# Reshaping a minibinder against a Leptospira nuclease-like protein

The binder covers a surface where the edge of a β-sheet meets a helical region, with aromatic side chains bordered by charged ones. This surface belongs to a nuclease-like protein from Leptospira interrogans, and the sequence shown may be one domain of it.

Target sequence: MDSELYFYFGEIERVIGGDTILVKFELGFNVITRQRIRLHNVWSAELGSSEGEDNFESLKKKLPLKTKVIVRSRSKDVYGRYVGEVLYSKKKIQHPEDIFTIGIYLNQELAEIS

The starting minibinder has 75 residues, forming a short strand and three helices.

Starting sequence: MAIIKLTDADVDALGKRMLKAMRKAEKRKKSPKFKRDAKKFEAAMERRNSGDDKGVSNDDLLRMLFIVSNEIRKQ

Modelled complex:
């Protein structure tokens, strides 16, 4: 479907947990939204466990404040959070679309570790 | 703008850019995983470019592209 080819450019506001991030999107016309994105196909242990805290700290290190990201939302979970695929860039982005070739596919990276 | 719609032409262009980057990386990267992912992506691009409508969807190609991109960036 055409909706599956829509990507939303934003930046990291903060990491919430080992599989959840808060992303700021500037939509134009001074419209800004902040959305929780649960990482599709990523499984992280509960916060409070040793593994969950390690996953959380590792993800925080990867995604400091203002890291540029592209998000494709696939669905919403039972709590109304968007479930999505995320690319992020460690390099400066001149044009948002460059992230498709120089960005890192976060979901795959994390799935390979878990 | 914060919203990016990729057309079929956009996906094809991204694929061609990734092929170029992948071929440069092949000269240095010897990882079995990289070689497997690169071969899979190259085959997908060939099927798509042949005009065979039993080829690779935009979603499949982009996912393979993102995976190869990750492999190129690994140490």

All structures and outcomes here are computed rather than measured, with each effect judged by comparing modelled interfaces. Every mutant is made from the best design so far and compared with it, and all swaps are in the binder.

## 1. Ala2Val/Leu14Glu

With Ala2Val/Leu14Glu, predicted affinity decreases sharply, so the starting design stays. Originally, Ala2, just before the binder's strand, forms a backbone hydrogen bond with target Phe9, while Leu14 in helix 1 rests against target Phe100. The mutant cannot be placed reliably. Burying a carboxylate beside an aromatic ring is a plausible cause, although the valine may contribute.

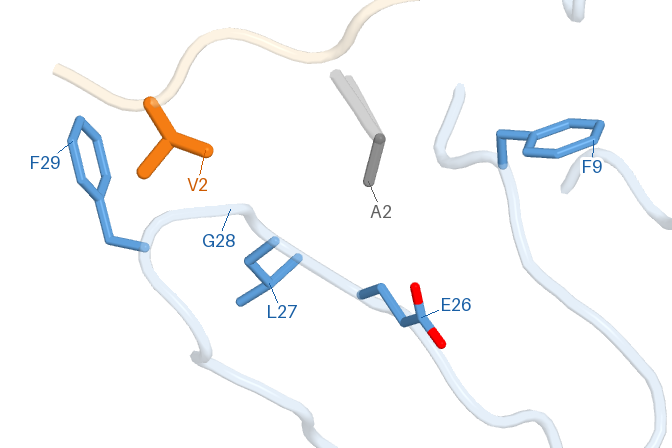
Ala2Val, laid onto the earlier design's pose near target Phe9 and Leu27, with the old side chain gray, the new one orange and target residues blue. Here and below, any dashes link polar atoms that lie close in one sampled model; the discussion ignores those that don't recur across predictions.

## 2. Lys5Arg/Met18Leu/Ala21Lys

Lys5Arg/Met18Leu/Ala21Lys strengthens predicted binding and is carried forward. On the strand, Arg5 lies against target Tyr6, as lysine did. In helix 1, position 18 gives up its contact with target Thr101, which Lys21 now grazes. Binder Arg73 also gains a hydrogen bond to the backbone of target Gly103. These modest rearrangements do not single out one swap as responsible.

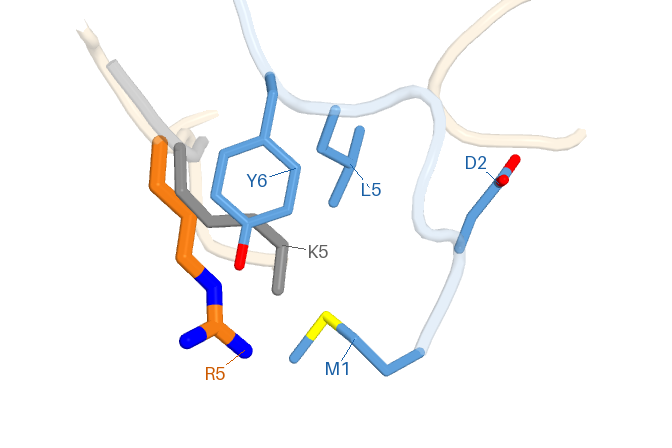
Lys5Arg beside target Asp2, Leu5 and Tyr6.

## 3. Asn58Arg/Leu65Lys

For Asn58Arg/Leu65Lys, predicted binding is much weaker, and the pair is discarded. Both positions are in helix 3, where Asn58 sat against target Leu5 and Leu65 only skimmed target Phe100. No dependable arrangement emerges for the mutant. Long, positively charged side chains may be hard to accommodate near these hydrophobic residues.

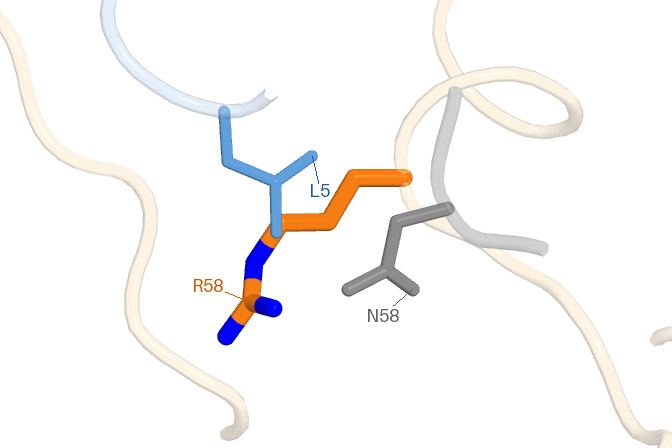
Asn58Arg next to target Leu5.

## 4. Asp8Ser/Asp59Glu

Asp8Ser/Asp59Glu increases predicted affinity and becomes the best design so far. In helix 3, Glu59 keeps the salt bridges to target Arg72 and Arg74 and now also nestles against the former, although target Glu85 remains close. Glutamate's extra methylene may give it a more comfortable reach.

Ser8 in helix 1 newly brushes target Asp2, while binder Ile4 and Thr7 gain contacts with target Glu97 and Glu4, respectively. Either swap could therefore supply the benefit.

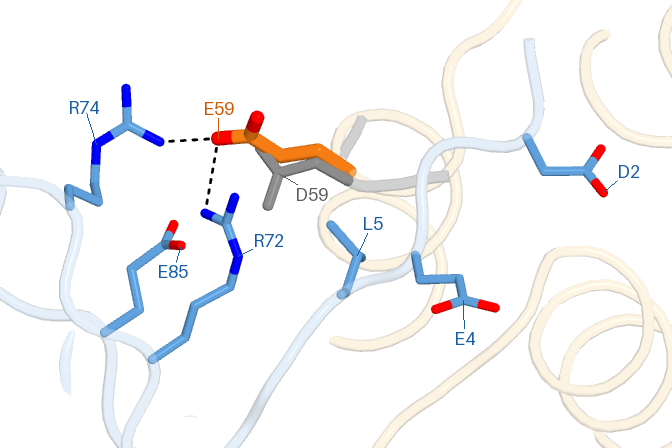
Asp59Glu among target Glu4, Arg72, Arg74 and Glu85.

## 5. Ile3Gln/Thr7Ser

Ile3Gln/Thr7Ser leaves predicted affinity essentially unchanged and is not adopted. On the strand, Gln3 retains the contact with target Tyr8, adds a hydrogen bond to it and reaches target Tyr6. In the following loop, Ser7 meets target Glu4 more lightly than threonine did. The changes may cancel, or the new hydrogen bond may simply replace one made with water.

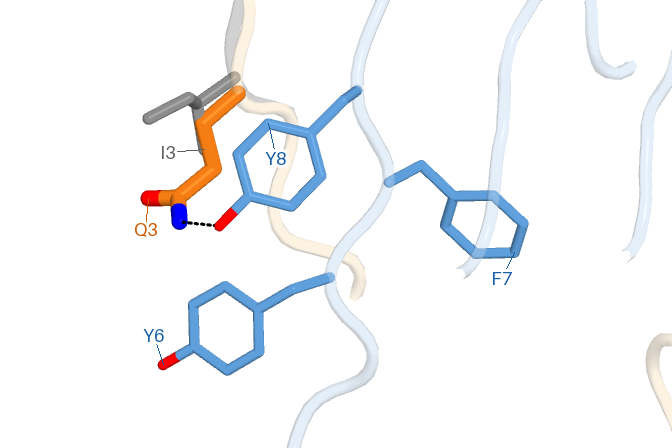
Ile3Gln alongside target Tyr6, Phe7 and Tyr8.

## 6. Asn58Asp/Phe66Trp

After Asn58Asp/Phe66Trp, both in helix 3, predicted binding is weaker, so neither swap is kept. Trp66 contacts the same target residues as phenylalanine: Phe7, Leu87, Phe100 and Tyr105. Asp58 loses asparagine's hydrogen bond to the backbone of target Ser3, and binder Glu59 loses its salt bridge to target Arg74. Aspartate's lack of an amide donor could matter, as could the bulkier ring nudging the helix.

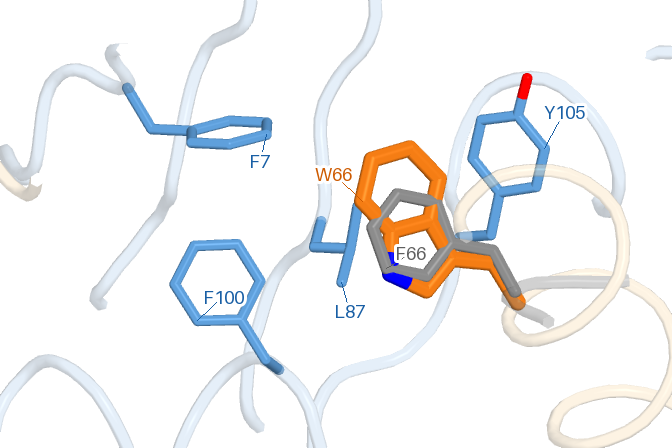
Phe66Trp with target Phe7, Leu87, Phe100 and Tyr105.

## 7. Leu14Ile/Asp53Tyr/Glu71His

Leu14Ile/Asp53Tyr/Glu71His brings a large decrease in predicted affinity and is set aside. Ile14 still meets target Phe100, and loop position 53 has no lasting target contact with either side chain. In helix 3, His71 removes a negative charge near target Glu112, which might have seemed helpful. Binder Ile4 loses contact with target Glu97, but the contacts do not explain so large a drop.

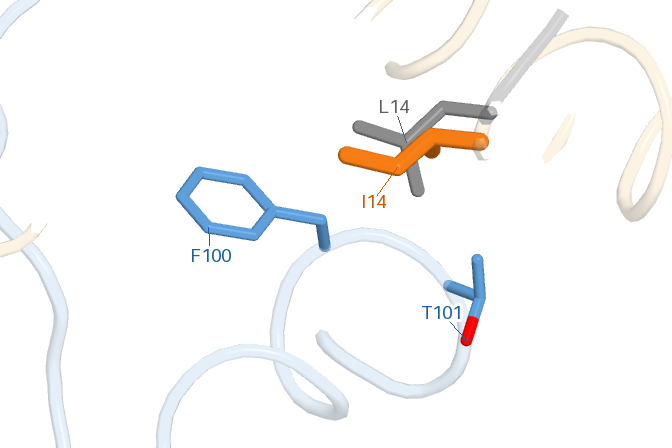
Leu14Ile near target Phe100 and Thr101.

## 8. Arg5Tyr/Leu6Val

The strand swaps Arg5Tyr/Leu6Val weaken predicted binding and are dropped. Tyr5 stays against target Tyr6 but loses arginine's contact with target Glu4. Val6 preserves the backbone hydrogen bond to target Leu5 and the contacts with target Phe7 and Phe100. Nearby, however, binder Ile4 parts from target Ile70 and Glu97, suggesting that the strand sits less snugly.

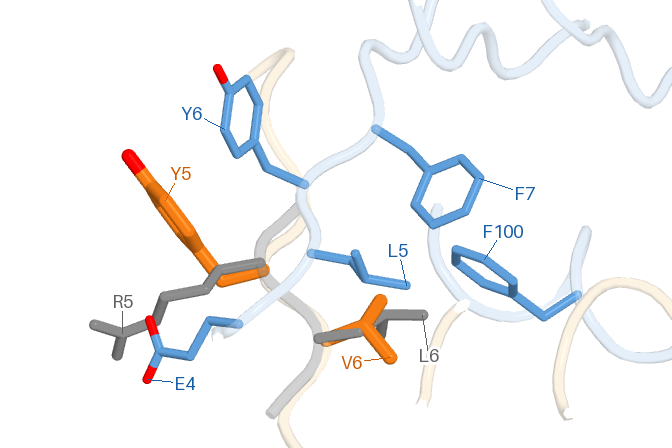
Arg5Tyr/Leu6Val with target Glu4, Leu5, Tyr6, Phe7 and Phe100.

## 9. Met1Ser/Leu61Phe

With Met1Ser/Leu61Phe, predicted affinity increases, and both swaps are carried forward. At the N-terminus, methionine brushed target Phe9 and Pro96, whereas serine brushes only the proline. Position 61 in helix 3 makes no sustained target contact before or after. Elsewhere, binder Lys21 gains a hydrogen bond to the backbone of target Thr101, while binder Ile4 leaves target Glu97. The benefit may be indirect, perhaps through the binder's internal packing.

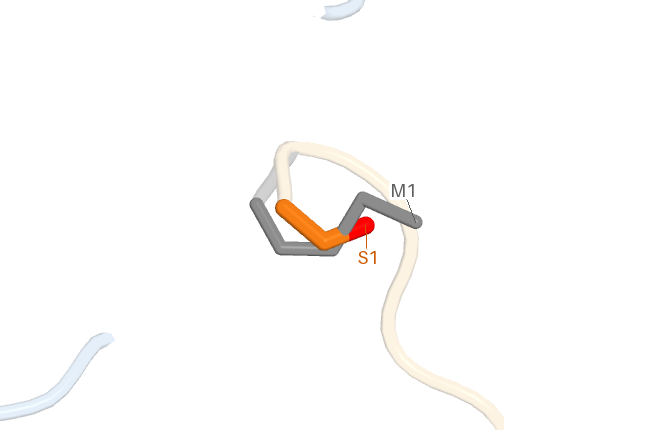
Met1Ser, with no target residue close enough to be drawn.

## 10. Lys33Tyr/Arg63Ile

Lys33Tyr/Arg63Ile lowers predicted affinity, leaving mutant 9 as the best design so far. Lys33 in helix 2 formed a salt bridge with target Glu112, and Arg63 in helix 3 formed one with target Glu85. Tyr33 makes no persistent contact, while Ile63 lies against target Glu85 and Tyr105 without offering a countercharge. Losing these ion pairs is a likely cost, though their shares cannot be separated.

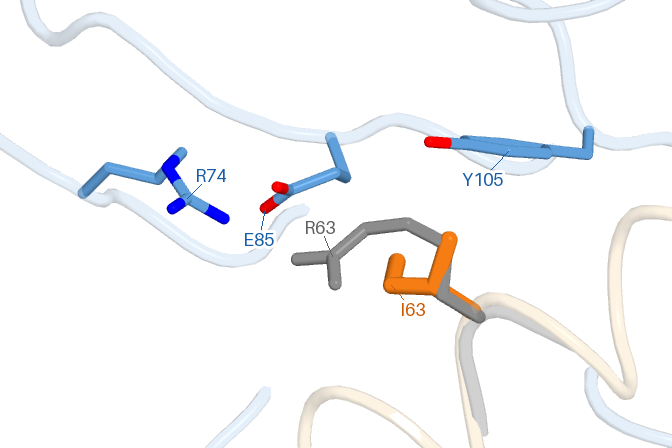
Arg63Ile near target Arg74, Glu85 and Tyr105.

## 11. Leu6Gly/Arg17Tyr/Arg73Phe

Leu6Gly/Arg17Tyr/Arg73Phe makes predicted binding far weaker and is rejected. Previously, Leu6 lay against target Phe7 and Phe100, Arg17 in helix 1 met target Thr101, and Arg73 in helix 3 hydrogen-bonded to the backbone of target Ile102. The mutant's position on the target is uncertain. Glycine probably leaves a cavity and loosens the strand, while phenylalanine lacks arginine's side-chain donors.

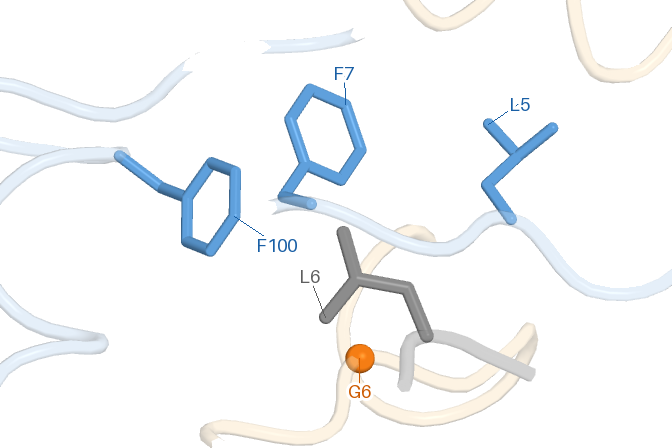
Leu6Gly, laid onto the earlier design's pose, with target Leu5, Phe7 and Phe100.

## 12. Leu6Phe/Asp53Tyr

For Leu6Phe/Asp53Tyr, predicted affinity decreases, and the swaps are not retained. Phe6 keeps leucine's backbone hydrogen bond and aromatic neighbours, and position 53 again stays clear of the target. Binder Ile4 loses contact with target Ile70, as it did in the mutant carrying Val6. Leucine's shape may seat the strand best, although neither mutant isolates position 6.

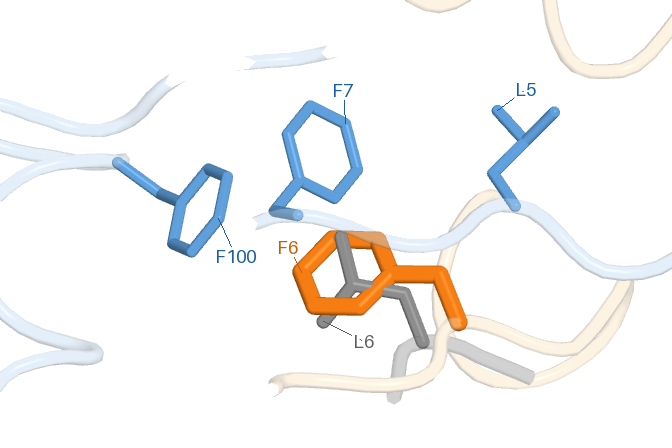
Leu6Phe beside target Leu5, Phe7 and Phe100.

## 13. Ile67Trp/Ser69His/Arg73Ile

The helix 3 swaps Ile67Trp/Ser69His/Arg73Ile greatly weaken predicted binding and are discarded. Trp67 keeps contact with target Gln108 but loses target Tyr105. His69 gains a hydrogen bond to the backbone of target Gly103, while Ile73 forfeits the one to target Ile102. Binder Arg63 also leaves target Tyr105, and binder Lys33 loses its salt bridge. Together, the swaps may shift how the helices sit.

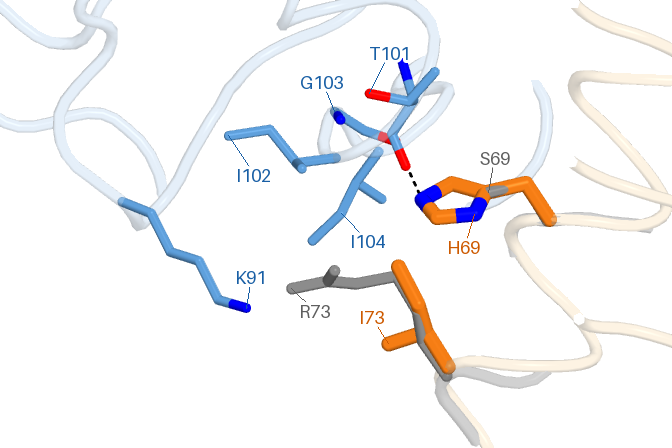
Ser69His/Arg73Ile near target Thr101, Ile102, Gly103 and Ile104.

## 14. Asp53Glu/Ser57Leu/Phe66Tyr

With Asp53Glu/Ser57Leu/Phe66Tyr, predicted affinity falls steeply, and nothing is carried forward. Glu53 stays off the target. In the same loop, Leu57 presses against target Ser3, Glu4 and Leu5, whereas serine only grazed target Asp2. Binder Arg48 and Asn58 lose their hold on that aspartate, and Tyr66 loses contact with target Phe7. Crowding at the target's N-terminus or a hydroxyl in a hydrophobic pocket could each be costly.

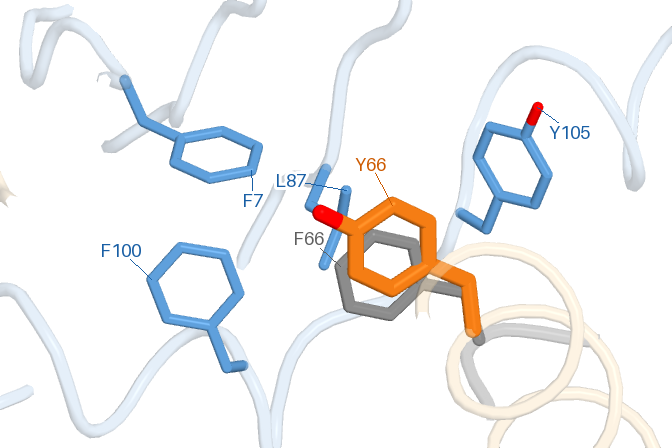
Phe66Tyr among target Phe7, Leu87, Phe100 and Tyr105.

## 15. Arg5Leu/Asn58Phe

Arg5Leu/Asn58Phe gives much weaker predicted binding and is not kept. In the best design so far, Arg5 forms a salt bridge with target Glu4, and Asn58 hydrogen-bonds with target Asp2 and Ser3. The mutant yields no trustworthy complex to inspect. Hydrophobic replacements probably suit this polar, acidic stretch poorly.

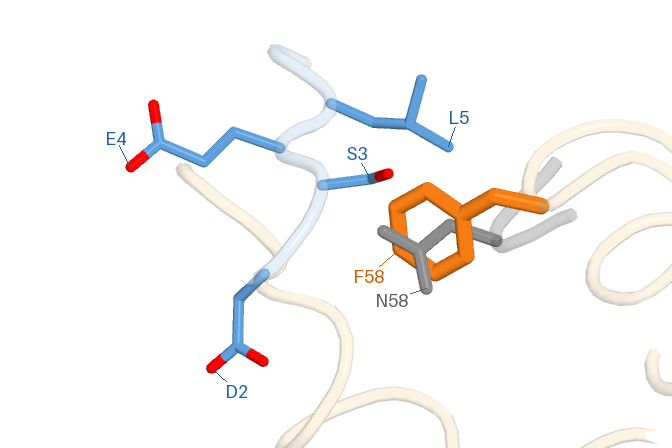
Asn58Phe beside target Asp2, Ser3, Glu4 and Leu5.

## 16. Ile4Thr/Leu14Ser/Asp53Val

Ile4Thr/Leu14Ser/Asp53Val sharply reduces predicted affinity and is dropped. On the strand, Ile4 fitted against target Ile70, Pro96 and Phe100, and binder Leu14 covered that same phenylalanine. Position 53 made no regular target contact. The mutant has no clear binding orientation, possibly because the smaller polar side chains at 4 and 14 leave this hydrophobic patch poorly covered.

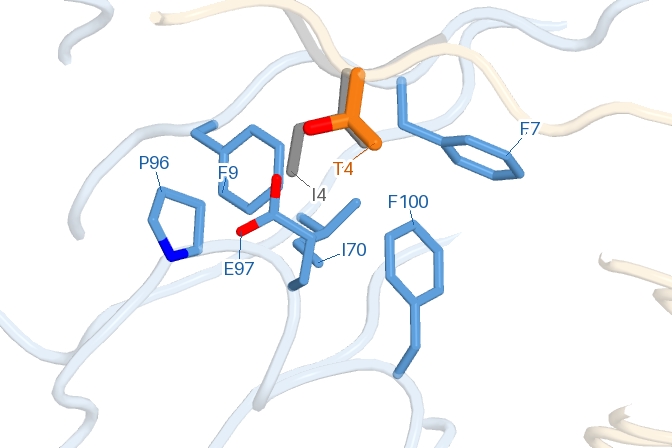
Ile4Thr with target Phe7, Ile70, Pro96 and Phe100.

## The resulting design

Mutant 9 is the best overall, with a confidently modelled interface and much stronger predicted binding than the start. It carries Met1Ser/Lys5Arg/Asp8Ser/Met18Leu/Ala21Lys/Asp59Glu/Leu61Phe.

Final sequence: SAIIRLTSADVDALGKRLLKKMRKAEKRKKSPKFKRDAKKFEAAMERRNSGDDKGVSNEDFLRMLFIVSNEIRKQ

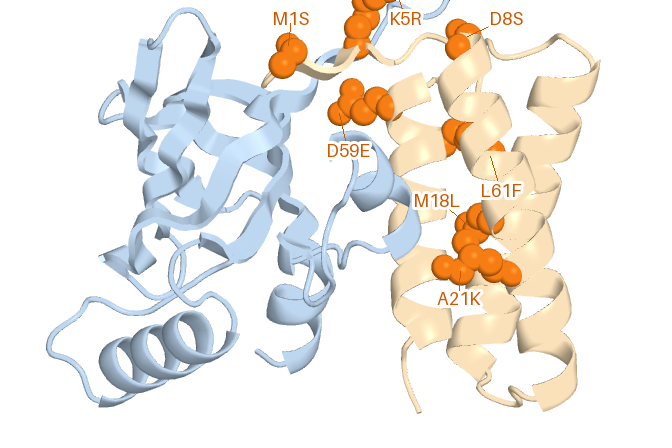
The final complex, with the target pale blue, the binder pale orange and side chains that differ from the start shown as orange spheres.

## What this target wants from a binder

Because every mutant combines swaps, preferences at single positions remain inferences. The predictions favor a binder strand whose backbone, at positions 2, 4 and 6, pairs with target Phe9, Phe7 and Leu5. They also favor closely fitted hydrophobic side chains around target Phe100, supplied by binder Ile4, Leu6, Leu14 and Phe66.

Around that core, the favored design matches charges: binder Arg5 with target Glu4, binder Glu59 with target Arg72 and Arg74, binder Arg63 with target Glu85, and binder Lys33 with target Glu112. Binder Lys21, Asn58, Asn70 and Arg73 offer hydrogen bonds to the target's backbone.

The predictions argue against polar residues or glycine in the core, and against hydrophobic replacements for these charged and hydrogen-bonding side chains. Even conservative swaps at binder positions 6, 14, 58 and 66 appear only in mutants with weaker predicted binding, so the favored choices there remain leucine, leucine, asparagine and phenylalanine.